The binder covers a mostly helical surface of a bacterial four helix bundle protein, where exposed aromatic and small nonpolar side chains lie among serines and charged residues. The binder itself is a 74-residue minibinder. All structures and binding outcomes here come from computation, and none has been measured.

Target sequence: MTPISSHRELFVWQKSMNLAEHIYGLVARFPRHEQYALISQMSRATVSVPANIAEGYYRTTPREYSRFLAIAQGSLMELETLLSLANRFRYVDDATAAPAFALITEISKMLTSLRKNLPS

Starting binder sequence: DEKKAKKEFGKLTLKQLEKLAKLSAKNPVLKKTFLEKKGEPDSAYGQMKVYLEAAAKAAGDPKAADRILKENFQ

Predicted complex (target, then binder):
């Protein structure tokens, strides 16, 4: 029996927490009229990613874990879409957005990799 | 051993979530956004609360979630 591969799981979770800190910094600068739209939506989505990774880690079965990783990945893709809108609206310029997009891509690849080793 | 590992992860999760709560509380726009739908489970605050509660339970410190939320969003 192989223990949960803690390095990758902890690493993806830590990366997602780093992403959340970064997103918080970005949305704090958005126009106030976005408070109930992009600011609220991006804040929710970016917290949901590490929350669901952690929720899955606390579960007892690989199937439940896989399900929570899928939810986390869905929230990550929602965040990517919202960040793309923010960039198109010029709330975030390309140079500032690029590190966030890179982190989203990195986490997405790691979640995909983790999920391939789990039953659906 | 697995129980011990999950408890340690719970403690780490609480520490990182507290950091995130402090960041949101320190910025007036984020704080207002975080609290705007305080009673809604699908809001940023709602998800943070559920996440804190789960981590606090895993860490063996069930009062930590309320403490962190009160200290930062009182």
């Amino acid at each position: 029996m192989t223990p949960i591969s803690s390095h990758r799981e902890l690493f993806v979770w830590q990366k997602s927490m780093n992403l959340a800190e970064h997103i918080y910094g970005l949305v704090a600068r958005f126009p106030r009229h976005e408070q109930y739209a992009l600011i609220s939506q991006m804040s929710r989505a970016t917290v949901s990613v590490p929350a669901n990774i952690a929720e899955g880690y606390y579960r007892t079965t690989p199937r439940e874990y896989s399900r929570f990783l899928a939810i986390a990945q869905g929230s990550l893709m929602e965040l990517e879409t919202l960040l793309s809108l923010a960039n198109r609206f010029r709330y975030v310029d390309d140079a500032t957005a690029a590190p966030a997009f890179a982190l989203i891509t990195e986490i997405s690849k790691m979640l995909t990799s983790l999920r391939k080793n789990l039953p659906s | 051993d697995e129980k011990k590992a999950k408890k340690e992860f719970g403690k780490l999760t609480l520490k990182q979530l507290e950091k995130l709560a402090k960041l949101s509380a320190k910025n007036p726009v984020l704080k207002k956004t975080f609290l705007e739908k305080k009673g809604e489970p699908d809001s940023a605050y709602g998800q943070m609360k559920v996440y804190l509660e789960a981590a606090a339970k895993a860490a063996g410190d069930p009062k930590a979630a309320d403490r962190i939320l009160k200290e930062n969003f009182q």

At the start, binder helix 1 runs from the target's aromatic cluster of Trp13, Tyr57 and Tyr58 past Met17 to Glu21 and Tyr24. Helix 2 and the following loop meet the target around Gln35, Tyr36, Ile39 and Ser40. Helix 3 returns along target Ser43, Pro50 and Ala51 to Tyr58. Each trial is built on and compared with the baseline, the best design so far.

## Trial 1: positions 13 and 51

Thr13→Gln + Tyr51→Met is likely a large improvement in predicted binding. Binder Gln13 keeps threonine's contact with target Trp13 and also reaches Tyr58, forming a hydrogen bond. Binder Met51 stays against target Pro50 and Ala51 but gives up tyrosine's hydrogen bonds to Trp13 and the Pro50 backbone. Binder Leu17 now meets target Trp13 and Met17, while binder Phe9 and Gln16 lose some contact. A longer polar side chain and a slimmer, flexible hydrophobe may let the helices settle closer, though their effects cannot be separated. Both substitutions enter the baseline.

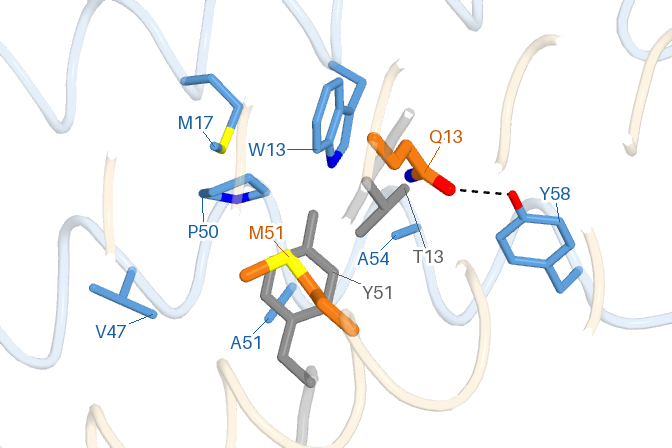
Thr13→Gln + Tyr51→Met near target Trp13, Pro50, Ala51 and Tyr58, with old side chains gray, new ones orange and target residues blue. In every panel, a dashed line is a polar contact in that particular model; the text counts only contacts that most of the models share.

## Trial 2: positions 5, 33 and 58

The predicted effect of Ala5→Tyr + Thr33→Gln + Ala58→Met on binding, judged against the baseline, is a large reduction. Binder Tyr5 finds target Ser6 and His7, binder Gln33 hydrogen-bonds to the backbone of target Gln35, and binder Met58 extends to target Tyr57. Meanwhile, binder Lys6 leaves that tyrosine and binder Ser24 loses its hydrogen bond to target Tyr24. The added bulk may disturb the existing fit even as it makes new contacts. The baseline stays.

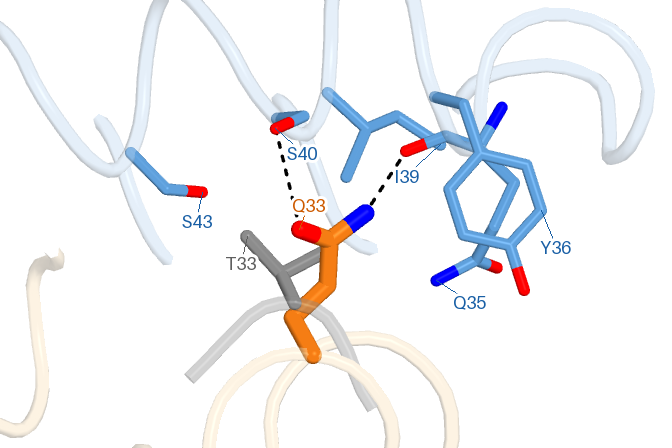
Thr33→Gln among target Gln35, Ile39 and Ser40.

## Trial 3: positions 42 and 58

Asp42→His + Ala58→Leu in the binder is expected to lower affinity sharply. Binder residue 42 only grazes target Arg44 in either form, and binder Leu58 rests against target Tyr58 as alanine does. Binder Lys6 again loses target Tyr57. Removing a negative charge near arginine, or crowding the aromatic cluster, could be responsible. Neither substitution is kept.

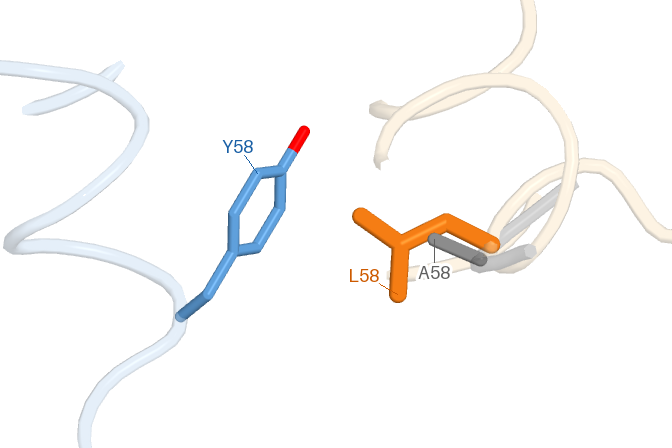
Ala58→Leu beside target Tyr58.

## Trial 4: positions 27 and 30

Carrying Asn27→Leu + Leu30→Met, the binder is predicted to bind far worse than the baseline. Binder Leu27 sits against target Ala28, which asparagine hardly reaches, and binder Met30 keeps target Tyr24 while adding Val27. These added contacts do not explain the drop, and the pair is set aside.

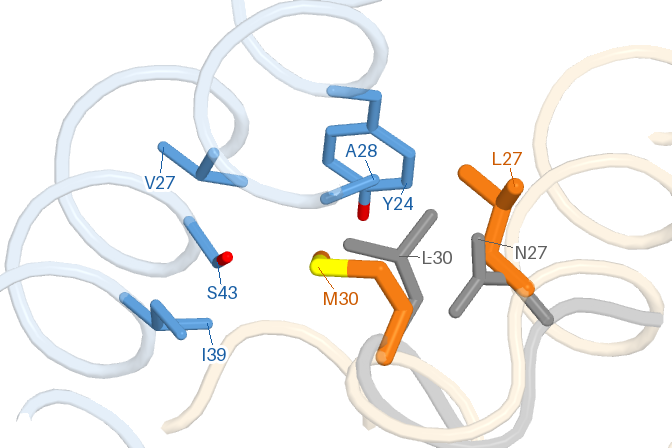
Asn27→Leu + Leu30→Met near target Tyr24, Val27 and Ala28.

## Trial 5: position 6

Taken on its own, Lys6→Phe appears to disfavor binding in the model. The lysine lies along target Tyr57, while the phenylalanine touches both Tyr57 and Tyr58. A flexible, charged side chain may suit this edge of the site better than a rigid ring, although the contacts show no clear cause. Binder Lys6 stays.

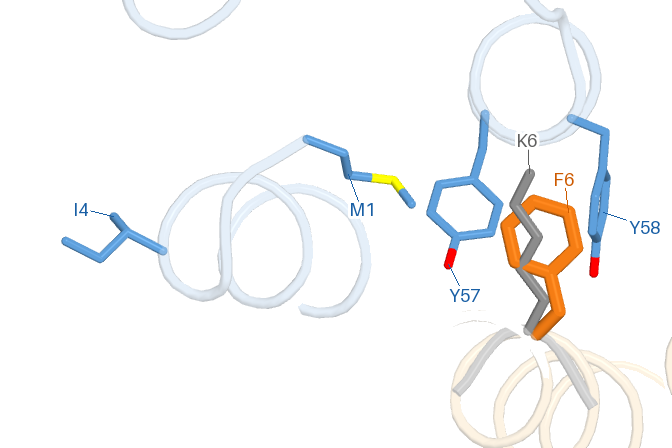
Lys6→Phe beside target Tyr57 and Tyr58.

## Trial 6: positions 55 and 58

Ala55→Gly + Ala58→Val is likely a setback for computed binding. Both positions relate to target Tyr58 much as before. Farther away, binder Leu17 loses target Trp13, and hydrogen bonds to target Tyr24 and Gln35 disappear. Glycine and valine both favor helices less than alanine does, so a less settled helix 3 is one possible cause. The baseline keeps both alanines.

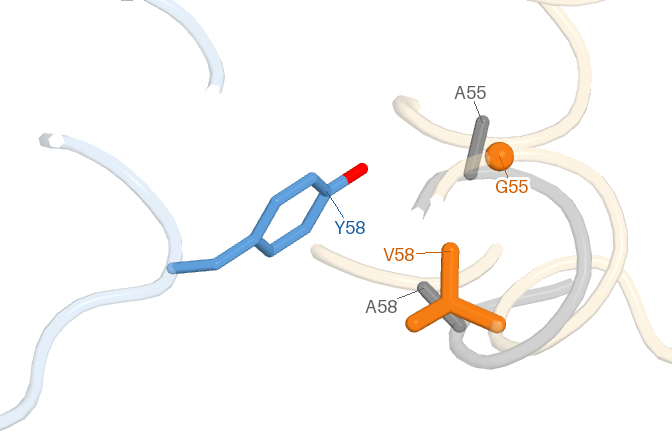
Ala55→Gly + Ala58→Val next to target Tyr58.

## Trial 7: positions 20, 27 and 33

Judged against the baseline, the modelled effect of Leu20→Ile + Asn27→Asp + Thr33→Ala is neutral. Binder Ile20 covers the same target residues as leucine: Met17, Ala20, Glu21 and Tyr24. Binder Asp27 merely brushes target Arg32. Binder Ala33 exchanges a hydrogen bond to target Gln35 for nonpolar contact with Gln35 and Ile39. Gains and losses could be cancelling, and the set is not adopted.

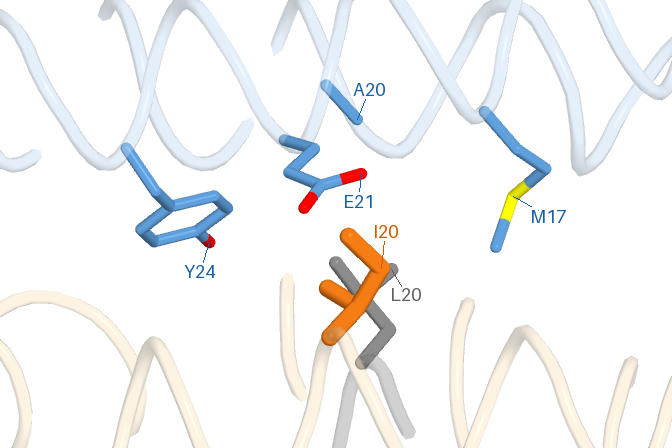
Leu20→Ile among target Met17, Ala20, Glu21 and Tyr24.

## Trial 8: position 30

Leu30→Pro is expected to lower affinity for the target. The leucine lies against target Tyr24, whereas the proline meets Gln35 and Tyr36 in a shifted pose. Binder Val29, Lys32 and Thr33 all lose interactions with target Gln35. Proline lacks the backbone NH that a helix uses for hydrogen bonding, so it probably distorts helix 2. Binder Leu30 stays.

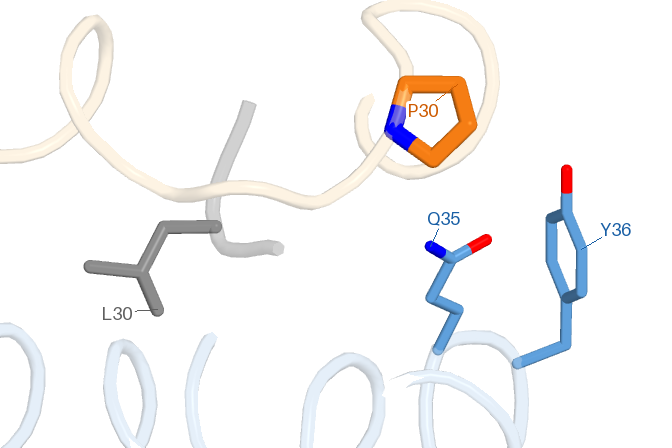
Leu30→Pro near target Gln35 and Tyr36, with the old binder overlaid on the new pose.

## Trial 9: position 32

With Lys32→His, the binder is predicted to bind like the baseline. Histidine preserves lysine's contacts with target Gln35 and Tyr36 and adds a hydrogen bond to Tyr36. Such a bond may do little more than replace one with water. The baseline is unchanged.

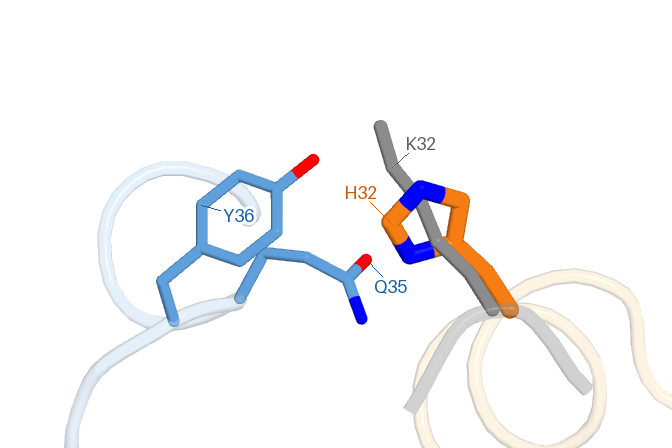
Lys32→His beside target Gln35 and Tyr36.

## Trial 10: position 16

By itself, Gln16→Tyr appears binding-neutral in the prediction. The glutamine touches target Trp13, and the tyrosine also covers Met17 and hydrogen-bonds to Gln14. Why the wider coverage brings no benefit is unclear from the contacts. Binder Gln16 is retained.

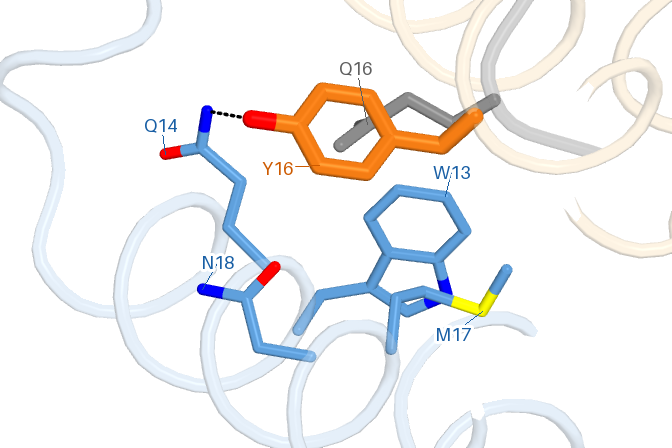
Gln16→Tyr near target Trp13, Gln14 and Met17.

## Trial 11: positions 19 and 32

Lys19→Arg + Lys32→Glu is likely a wash for predicted affinity. Binder Arg19 maintains the salt bridge to target Glu21. Binder Glu32 gains a salt bridge to target Arg32 and a hydrogen bond to Tyr36, but binder Ser24 loses its bond to target Tyr24. Water screens exposed charge pairs, which may limit their value here. Neither substitution is carried forward.

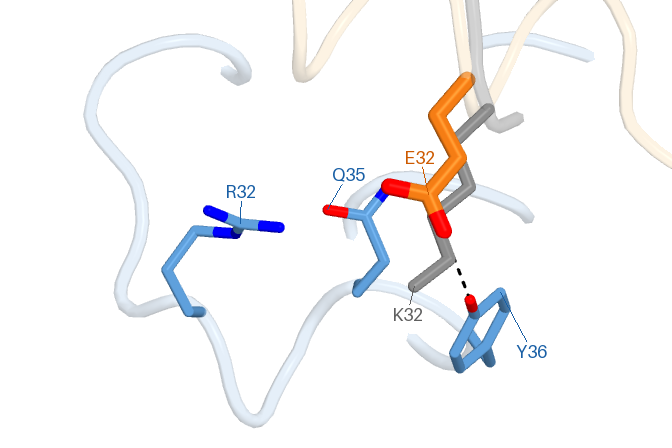
Lys32→Glu among target Arg32, Gln35 and Tyr36.

## Trial 12: positions 20, 33 and 47

The computed effect of Leu20→Ile + Thr33→Ala + Gln47→Val is a large reduction in binding. The model cannot place this variant reliably, so its contacts are unknown. In the baseline, binder Gln47 hydrogen-bonds to target Ser48 and lies against Ala51, and valine's side chain cannot form that bond. The other two substitutions are tolerated in trial 7, so suspicion falls on Gln47→Val, though it is not tested alone. The baseline stands.

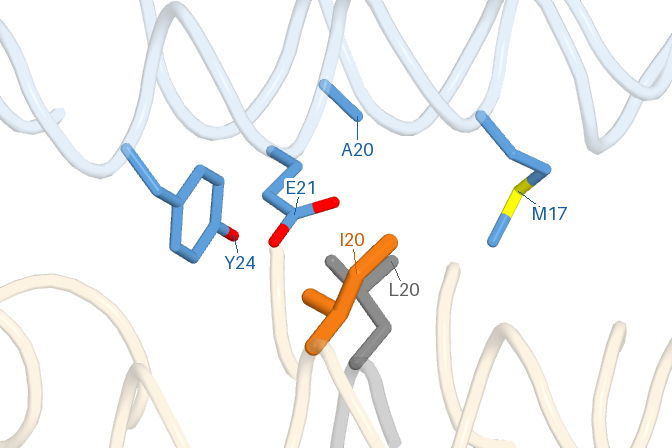
Leu20→Ile with target Met17, Ala20, Glu21 and Tyr24.

## Trial 13: position 33

Thr33→Ala in the binder is expected to raise affinity. Alanine gives up the hydrogen bond to target Gln35, keeps Ser40 and gains Ile39. A small, helix-favoring residue may seat helix 2 well enough to outweigh the lost bond. This also suggests that its companions in trial 7 mask a benefit. Binder Ala33 joins the baseline.

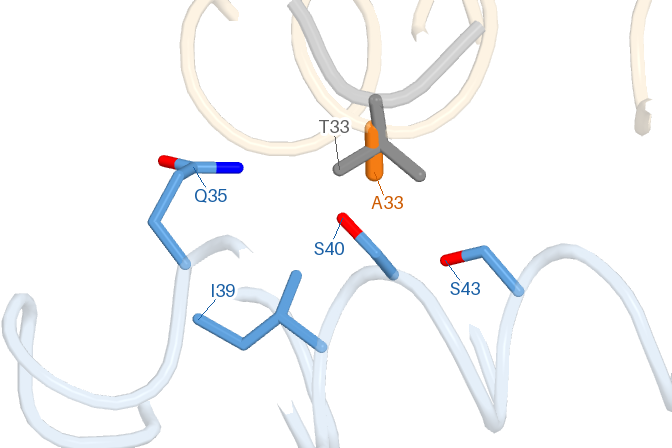
Thr33→Ala among target Gln35, Ile39 and Ser40.

## Trial 14: positions 24, 36 and 54

Carrying Ser24→Ile + Glu36→Asp + Ala54→Gln, the binder is predicted to bind better than the baseline. Binder Ile24 loses serine's hydrogen bond to target Tyr24 but offers the ring a larger nonpolar surface. Binder Asp36 keeps the contact with target Tyr36 and the hydrogen bond to Ser40, now also resting against that serine. Binder Gln54 stays on target Tyr58 and adds a hydrogen bond to Glu55. Elsewhere, binder Met51 gains target Trp13. Any of these could contribute, and all three substitutions enter the baseline.

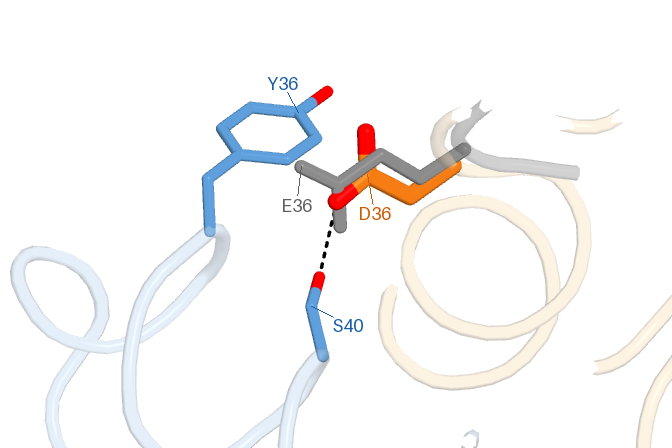
Glu36→Asp beside target Tyr36 and Ser40.

## Trial 15: positions 10 and 44

Taken as a pair, Gly10→Ala + Ala44→Arg appears to strongly disfavor modelled binding. Binder residue 10 remains at the fringe of target Tyr58. Where binder Ala44 touches only target Val47, the arginine hydrogen-bonds to Ser40 and Ser43 and presses against the target's own Arg44. Binder Leu20 loses target Tyr24, and binder Lys6 loses target Tyr58. Bulk and like-charge repulsion plausibly unsettle the interface, although a cost from binder Ala10 cannot be excluded. Both are dropped.

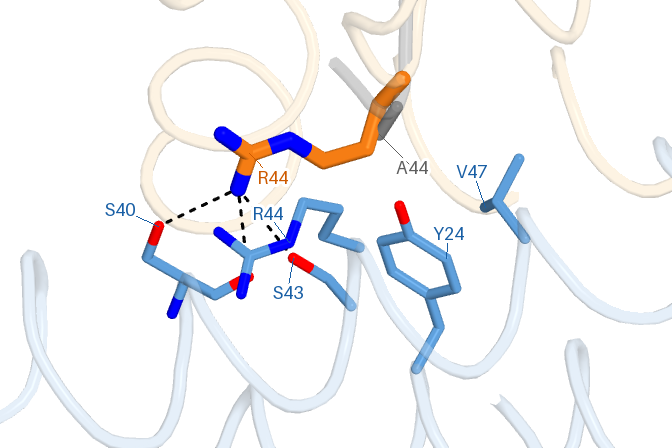
Ala44→Arg near target Ser40, Ser43, Arg44 and Val47.

## Trial 16: positions 9 and 24

Phe9→Tyr + Ile24→Val is predicted to be a wash. Binder Tyr9 holds target Leu10 and Tyr57 but loses Trp13 and Tyr58, while binder Val24 still meets target Tyr24. Valine seems an adequate nonpolar stand-in, but the contacts do not explain why the aromatic losses are tolerated. The baseline stays.

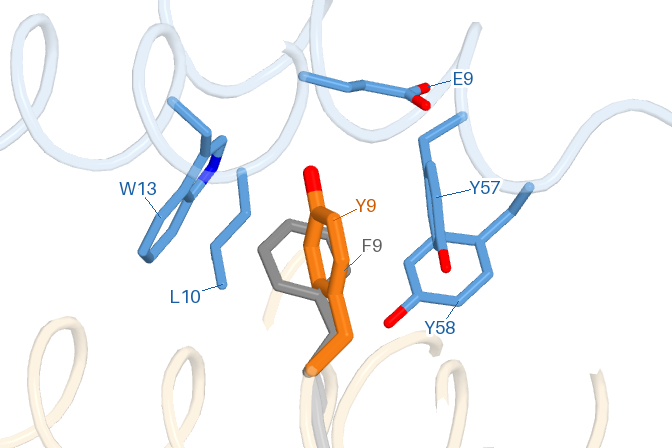
Phe9→Tyr among target Leu10, Trp13, Tyr57 and Tyr58.

## Trial 17: positions 29 and 36

Against the baseline, the expected effect of Val29→Lys + Asp36→Ile on binding is neutral. Binder Lys29 keeps valine's interactions with target Gln35 and Ile39 and adds hydrogen bonds to the backbone of Ala28 and Phe30. Binder Ile36 stays on target Tyr36 but loses the bond to Ser40. One change may offset the other, and neither is kept.

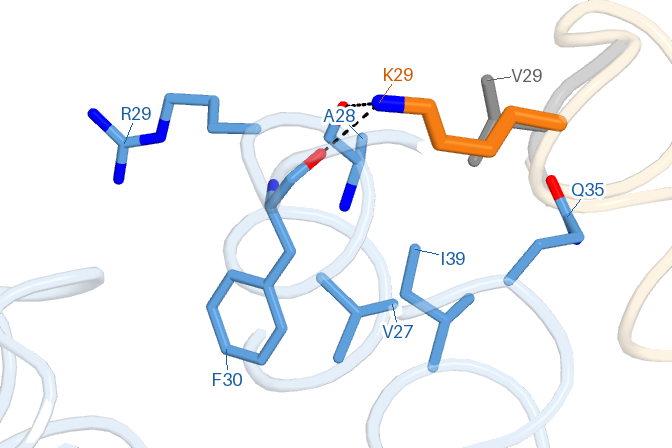
Val29→Lys near target Ala28, Phe30, Gln35 and Ile39.

## The best design and what the target favors

The best design is the baseline from trial 14, predicted to bind far better than the start. It carries Thr13→Gln + Ser24→Ile + Thr33→Ala + Glu36→Asp + Tyr51→Met + Ala54→Gln, and its interface is modelled with confidence.

Final binder sequence: DEKKAKKEFGKLQLKQLEKLAKLIAKNPVLKKAFLDKKGEPDSAYGQMKVMLEQAAKAAGDPKAADRILKENFQ

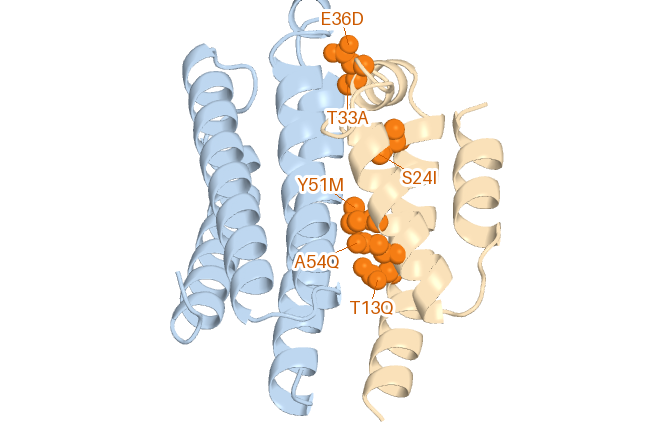
The whole final complex, with the target pale blue, the binder pale orange and side chains that differ from the start as orange spheres.

The predictions favor a nonpolar strip bordered by polar side chains. Binder Phe9, Leu17 and Met51 surround target Trp13, while binder Leu20, Ile24 and Leu30 gather on target Tyr24. Binder glutamines 13, 47 and 54 hydrogen-bond to target Tyr58, Ser48 and Glu55, respectively. A positive residue at binder position 19 pairs with target Glu21, and binder Asp36 bonds to target Ser40. The largest predicted gain comes from binder Gln13 and Met51 together, and the only gain isolated to one substitution comes from a small alanine at position 33.

The predictions also favor keeping binder positions 44, 55 and 58 as alanine, retaining Gln47, and leaving Asn27 and Leu30 in place, though much of that evidence comes from combined substitutions. They disfavor proline at binder position 30 and phenylalanine at position 6, while extra hydrogen bonds from positions 16 and 32 bring no clear gain. On this surface, the modelled preference is for side chains that fit the available space and preserve the binder's helices, since added contact alone often leaves predicted binding unchanged or worse.